The starting design was a three-helix minibinder of 66 residues, with its first two helices laid against the target, an NAD(P)H-binding protein from a Gammaproteobacteria bacterium. Every structure and change in binding described here was computed, not measured.

Target sequence: MLRFPLTHSLRVAAALVVLTSTAATAQQRVLIIGGAGHAGSAVARMLIEQGDHVTAFVRATTDRYKLEGVPVDYVVGDAMIADEVAAALEGKQFDVMFETVQVWPGTEASYTQMYENFVPWAKRMGVKQFISIGGGCGENPREDCPLSPPLYELSQDMNRSEHILRDSGVPYTIIRVGVLIPSNPFHPDADKRSGTSYMTTDLTRFGGVLRVDLNEQIVACIGAERCLNKTFVIDDPTIKPQIDHWICKRANEGPVVSGNVPACGPMPRVTEAQLRGNP

Starting design: NKIDRAIREYAEYLQQLFYQFMDVLTKEEIEEMIETLEFMRSFATDPEIIKMIDRVIKQMREKLAE

Co-folded model of the target and the binder:
Amino acid sequence: MLRFPLTHSLRVAAALVVLTSTAATAQQRVLIIGGAGHAGSAVARMLIEQGDHVTAFVRATTDRYKLEGVPVDYVVGDAMIADEVAAALEGKQFDVMFETVQVWPGTEASYTQMYENFVPWAKRMGVKQFISIGGGCGENPREDCPLSPPLYELSQDMNRSEHILRDSGVPYTIIRVGVLIPSNPFHPDADKRSGTSYMTTDLTRFGGVLRVDLNEQIVACIGAERCLNKTFVIDDPTIKPQIDHWICKRANEGPVVSGNVPACGPMPRVTEAQLRGNP
Amino acid sequence: NKIDRAIREYAEYLQQLFYQFMDVLTKEEIEEMIETLEFMRSFATDPEIIKMIDRVIKQMREKLAE
């Protein structure tokens, strides 16, 4: 009967009920500030694959090719200009904000200005989680910070941005990155993950991580209680083998060990064929 | 266009390497980065990419002058 072969139908029905209940997990509405860049586009793809809604905040001049075919929405503005941020965000609602704008040394852009522009909107909207990439040296003394002078100044700018975020009352996740290993776009292992990245709350550490592994940790933190109102350092004890092909002769000289490049020898070159997409 | 996109990707790769390792790169290595950037610049058509490349070369030349 029903009772004992309980019944294949009942157990199947109960299993279906359980599955439909778990399938009702809420989609997140995610704003990615800098969503057409390297990290932003990779995170956007992963979020779309898991059923989230993604809006990319981009400048009008941004080439969106990394998001071609990806069903993201767009809002347009200069992150450094408060009125443009306001115009782009007016009437919008987001559950999560993730900031991944690349600020380069020698430009007028600043993380401080960007956070002054966005964090008040995150607060007004009731954003449930703001994810920030933090300064690589955090609050460590300058003499303990292996960053080059221009990157140290950016790290200090990021520290001020972390304070703006923490003081706002918006729930946050801050991931401090010491050395971010870029991917050579023409290397066959450019997208290879290490499998050994980890996050720690030991904020005295100076870590190093592959960009591809950082992106995975960001997505893993979205909606995760363990990441709320936490500051982490992301690190990877195994990245050294991935750098030895280019700068191995200096791997033992300084506090900074990084660079994912070919074996020791001449600087990697690029050919016209590679630029045109021919192997 | 496609070639401008490849130029941007590789220029940004070199830029990040330069800033992260500028205190341990040799003068010869920095000169090779500049040569690669100048080579790519010769194919670039997007004014914003050209401006970015010129800014990076300027920073690299300032480092060489130290």

Helix 1 of the binder ran from the target's D63, Y65 and K66, across its P182–F186 loop, to its W104, P150 and L151. The binder's connecting loop and the start of helix 2 met the target's W246–R250, and the rest of helix 2 followed the target from M267 to L275.

In the first trial, F39Y left the binder with about the same predicted affinity. The binder's F39 had rested on the target's V270, T271 and E272. Tyrosine kept V270 and hydrogen-bonded to the E272 backbone, apparently an even exchange for the lost packing. The starting design remained the running best.

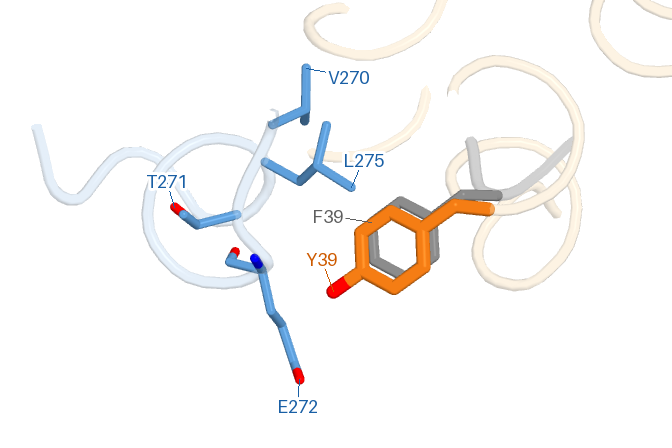
F39Y beside the target's V270, T271, E272 and L275, with the old side chain in gray, the new one in orange and target residues in blue. Dashes in these pictures mark polar contacts in a single prediction; the text follows the consensus of the predictions, so the two can differ.

The T36Q change in helix 2 was predicted to help binding. Threonine had only grazed the target's R269 and V270, whereas glutamine lay against R269 and hydrogen-bonded to the backbone of P268 and V270. Its longer side chain probably brought an amide within reach of main-chain groups that threonine could not use. The binder's E32 also gained a salt bridge to the target's R269. T36Q was carried forward.

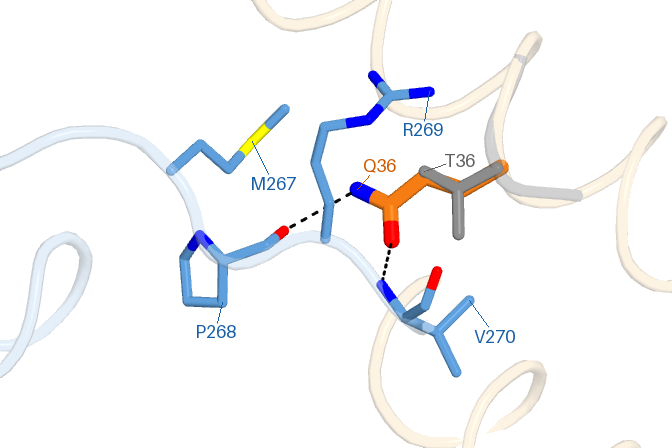
T36Q with the target's M267, P268, R269 and V270.

Carrying Q15W, the binder was essentially unchanged in predicted binding relative to the running best. Both side chains at this helix 1 position leaned on the target's W104, and the larger ring found no additional partner. Glutamine stayed.

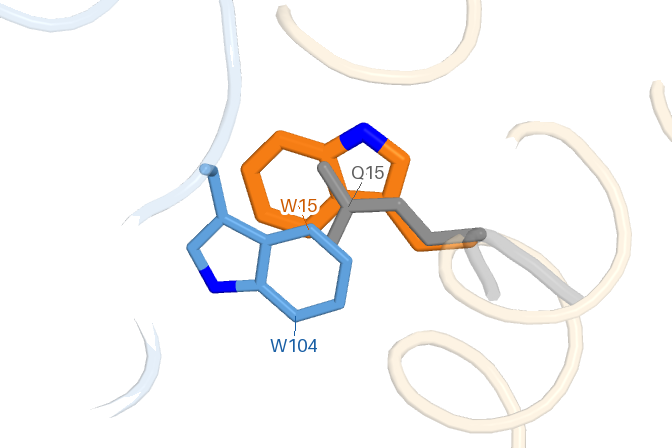
Q15W next to the target's W104.

According to the prediction, the E9I/Q36E variant bound worse than the running best and was dropped. In helix 1, isoleucine touched the target's Y65 and P185 but could not reproduce glutamate's hydrogen bond to Y65 or salt bridge to K66. At binder position 36, glutamate gained a salt bridge to the target's R269 and kept the V270 backbone bond, but lost the one to P268. Either loss of polar contacts could have been responsible.

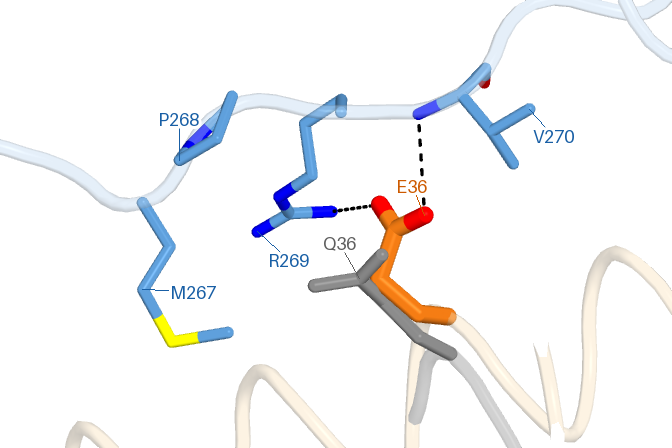
Q36E with the target's M267–V270 stretch.

After F21Y/D23M/E29Q, the binder was expected to hold the target more tightly than the running best did. At the end of helix 1, tyrosine stayed on the target's W246 and met I247 in place of K249 and R250. Methionine in the binder's loop lay against the target's S148, as aspartate had. Glutamine in helix 2 gave up glutamate's hydrogen bond to the target's H245 and salt bridge to K249, while the binder's R55 gained contact with the target's G106. These contacts did not clearly explain the gain, and no single change could be credited. All three were carried forward.

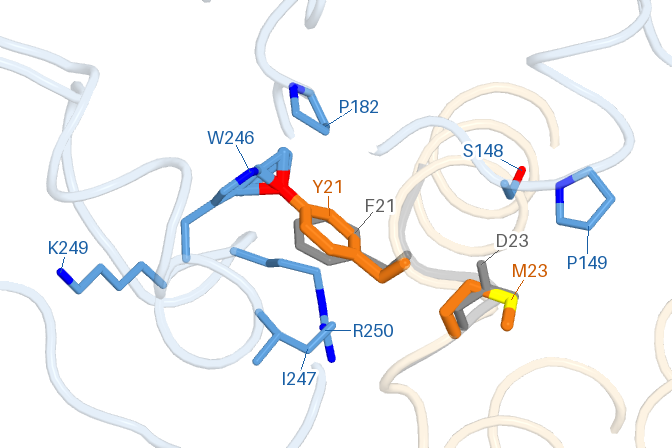
F21Y and D23M among the target's S148, P149, P182, W246, I247, K249 and R250.

A6P/F39Y/Q59I left modelled binding about where it was. Proline, early in helix 1, kept alanine's contact with the target's L275 and added F186. Tyrosine again traded some packing for a hydrogen bond to the target's E272 backbone. In helix 3, glutamine had only skimmed the target's P105 and G106, and isoleucine made no lasting contact. None of the changes was kept.

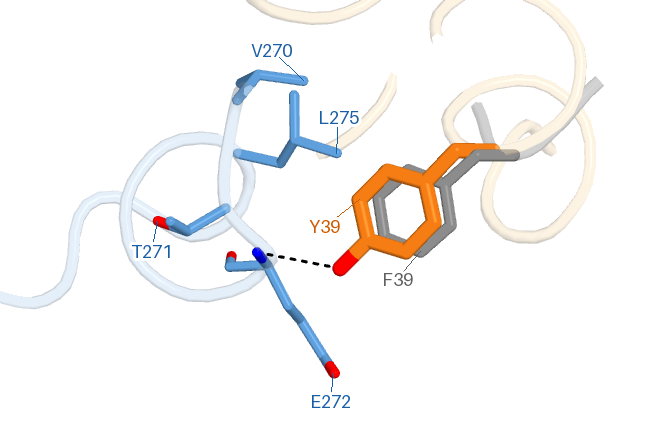
F39Y beside the target's V270, T271, E272 and L275.

The A6K/Q36F change was neutral for predicted binding and was not retained. Lysine stayed on the target's L275 and added a hydrogen bond to the Q274 backbone. Phenylalanine lost glutamine's backbone bonds but spread over the target's F186, M267, R269 and V270. Broad packing may have substituted for hydrogen bonding at binder position 36, although the lysine could also have offset a loss.

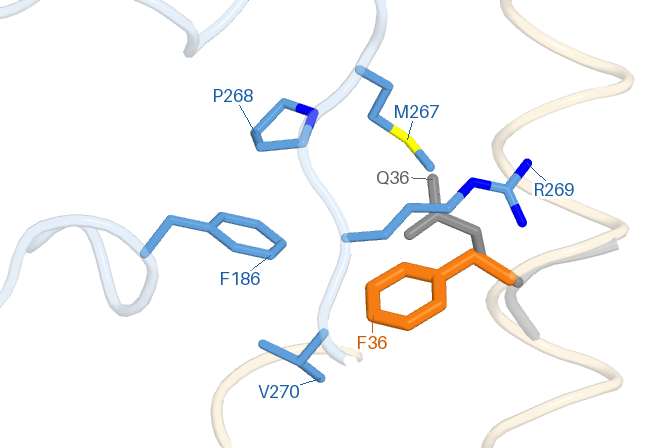
Q36F against the target's F186 and M267–V270.

Carrying R5Y/Y19F/R55E, the binder was severely impaired in predicted binding compared with the running best. Tyrosine at binder position 5 still lay on the target's D63 and Y65, but without arginine's salt bridge to D63. Phenylalanine at 19 preserved the old tyrosine's contacts with the target's W104, P105, S148, P150 and L151. Glutamate at 55 lost arginine's hydrogen bond to the target's P105 backbone and its packing on G106 and T107. The two arginine replacements were the likelier causes, though neither was tested alone. The variant was discarded.

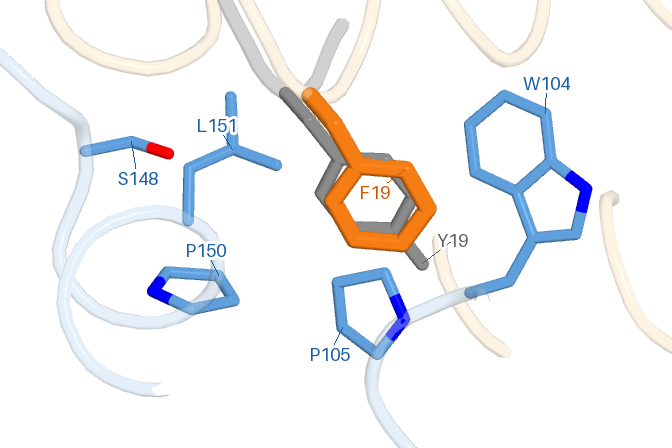
Y19F among the target's W104, P105, S148, P150 and L151.

According to the prediction, the I3L variant bound much like the running best. Near the binder's N-terminus, both of these similarly sized hydrophobic side chains sat on the target's L275 and R276, suggesting that the branching mattered little. Isoleucine stayed.

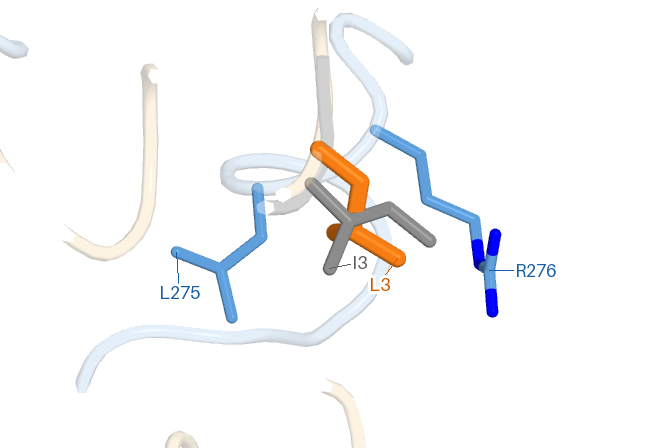
I3L beside the target's L275 and R276.

After E32L/R55K/Q59N, the binder was computed to hold on about as tightly as the running best. Leucine in helix 2 exchanged glutamate's salt bridge to the target's R269 for packing on M267 and R269. In helix 3, lysine only brushed the target's T107, and asparagine had no stable partner. Arginine's contacts at binder position 55 could thus be lost without a net penalty, at least in this combination with the positive charge preserved. The running best stood.

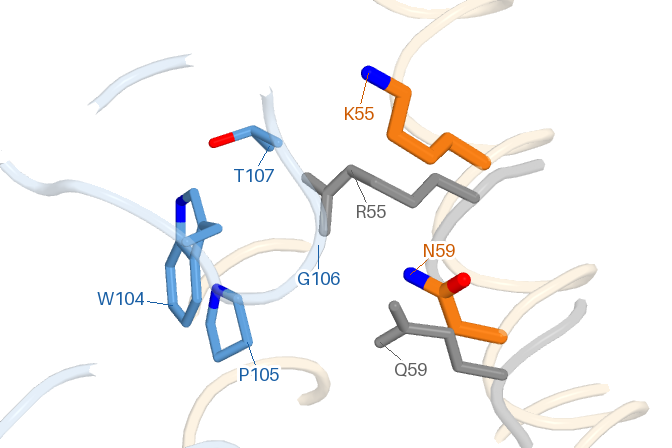
R55K and Q59N near the target's W104–T107 loop.

K2H/L17F left the binder an equally good one in the model. Histidine settled against the target's R276, where lysine had only grazed L275. In helix 1, phenylalanine kept leucine's contact with the target's P182 and swapped M267 for W246 and I247. The binder's Y21 lost its contact with that tryptophan, so the packing may simply have been redistributed. Neither change was kept.

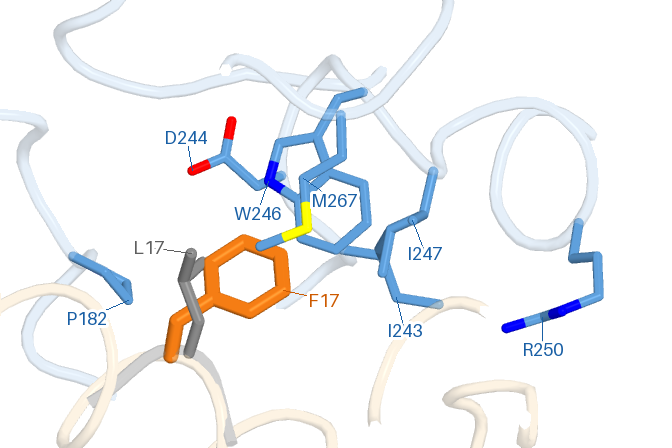
L17F with the target's P182, I243, D244, W246, I247, R250 and M267.

The Y10Q/Y13L/Q36Y change hurt predicted binding and was dropped. Glutamine at binder position 10 still met the target's F186 and V270, but lost P185 and the hydrogen bond to the P268 backbone. Leucine at 13 touched only the target's P182, where tyrosine had covered P182 through P185. Tyrosine at 36 lay on the target's M267, R269 and V270 and kept the V270 backbone bond. Since a ring at 36 had been tolerated alongside A6K, removing the helix 1 rings from the target's proline-rich loop seemed the likelier cause.

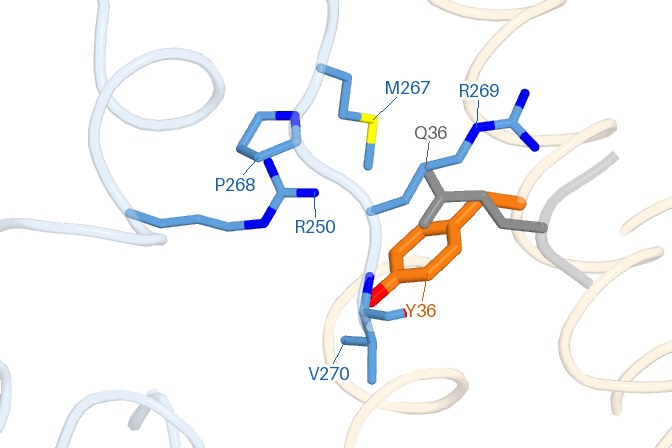
Q36Y with the target's R250 and M267–V270.

Carrying Q15M/L17I, the binder improved on the running best in predicted binding. Methionine lay on the target's W104, as glutamine had, and its flexible, sulfur-containing side chain may have suited the indole face better. Isoleucine kept the target's P182 and moved from M267 to W246. Tryptophan at binder position 15 and phenylalanine at 17 had reached these same partners without a gain, so fit probably mattered more than bulk. The two contributions could not be separated, and both changes were carried forward.

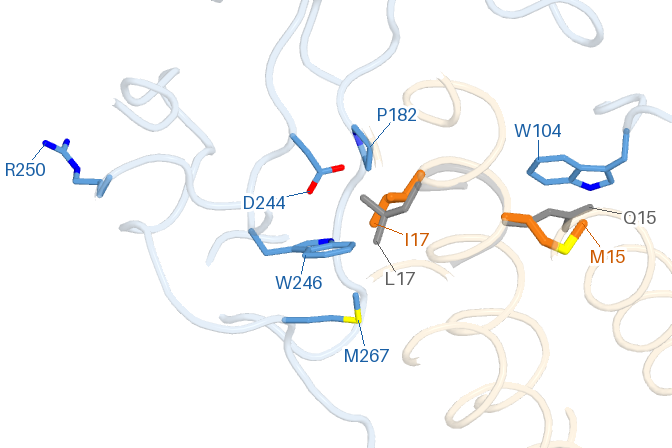
Q15M and L17I with the target's W104, P182, D244, W246, R250 and M267.

According to the prediction, the Q20I/F43E variant bound no differently from the running best. In helix 1, isoleucine met the target's V179 and P182, where glutamine had touched L151. In helix 2, glutamate replaced phenylalanine's packing on the target's E272 and L275 with a salt bridge to R276. Gains and losses may have cancelled, and the pair was not adopted.

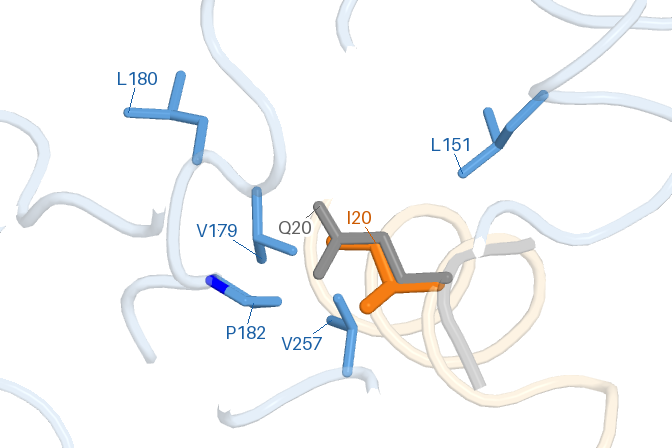
Q20I among the target's L151, V179, L180, P182 and V257.

After Y21H/E32P/R55A, the binder was expected to hold the target more loosely than the running best did. Histidine touched the target's I243 and I247, where tyrosine had by then rested on Q242 and I243. Proline lost the salt bridge to the target's R269 and most of the packing there and on M267. It may also have distorted helix 2, since the binder's Q36 lost its bond to the target's P268 backbone. Alanine could not reach the target's G106 and T107. The variant was set aside, with the cause unresolved.

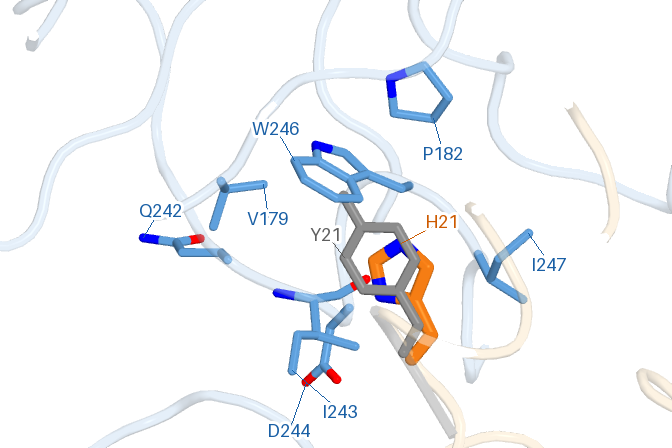
Y21H with the target's V179, P182, Q242, I243, D244, W246 and I247.

Y19E/M23I/R55F left the binder weaker by prediction, and was not kept. Glutamate at binder position 19 retained the target's P105 and L151 and the main-chain bond to S148, but lost W104 and P150. Isoleucine at 23 scarcely reached the target's S148, while phenylalanine at 55 kept G106 and T107 and added W104. Replacing a ring with a charge among nonpolar residues was a plausible cause, though the other changes may have contributed.

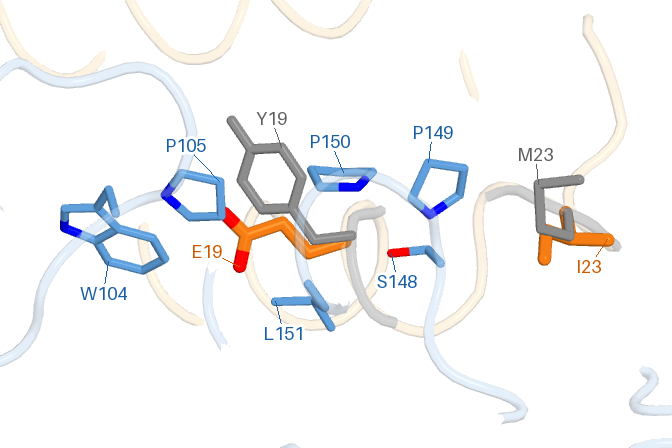
Y19E and M23I among the target's W104, P105 and S148–L151.

The best design overall carried Q15M/L17I/F21Y/D23M/E29Q/T36Q. It was predicted to bind far better than the starting design, and its interface was modelled with confidence.

Final design: NKIDRAIREYAEYLMQIFYQYMMVLTKEQIEEMIEQLEFMRSFATDPEIIKMIDRVIKQMREKLAE

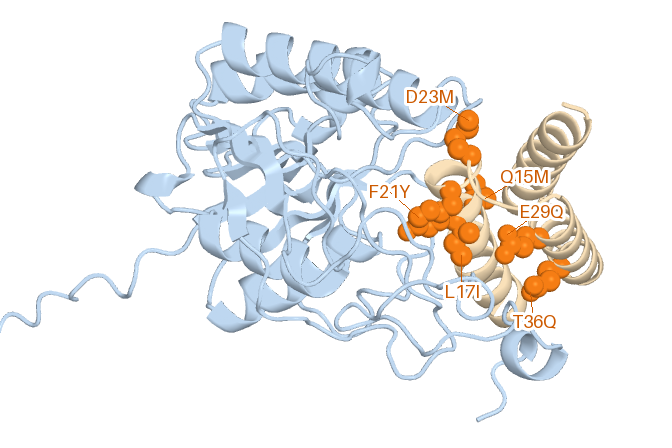
The whole final complex, with the target in pale blue, the binder in pale orange and the side chains that differ from the start as orange spheres.

Against this target, the predictions favored a binder with aromatic side chains at positions 10 and 13 over the target's P182–F186 loop, and at 19 among its W104, P150 and L151. They favored medium-sized hydrophobic residues at binder positions 15 and 17, with methionine on the target's W104 and isoleucine on its P182 and W246. Tyrosine at 21, methionine at 23 and glutamine at 29 were supported only as a set. The clearest single preference was at binder position 36, for a side chain long enough to engage the target's P268–V270, with glutamine's backbone hydrogen bonds giving the one isolated gain.

The predictions also favored keeping the binder's R5 and E9 paired with the target's D63 and K66, and a positive residue at binder position 55. Binder positions 3 and 39 accepted conservative swaps without benefit. The changes to avoid, all inferred from combined variants, were breaking those salt bridges, removing the rings at 10, 13 or 19, placing an acid at 55, and putting proline into helix 2 at position 32.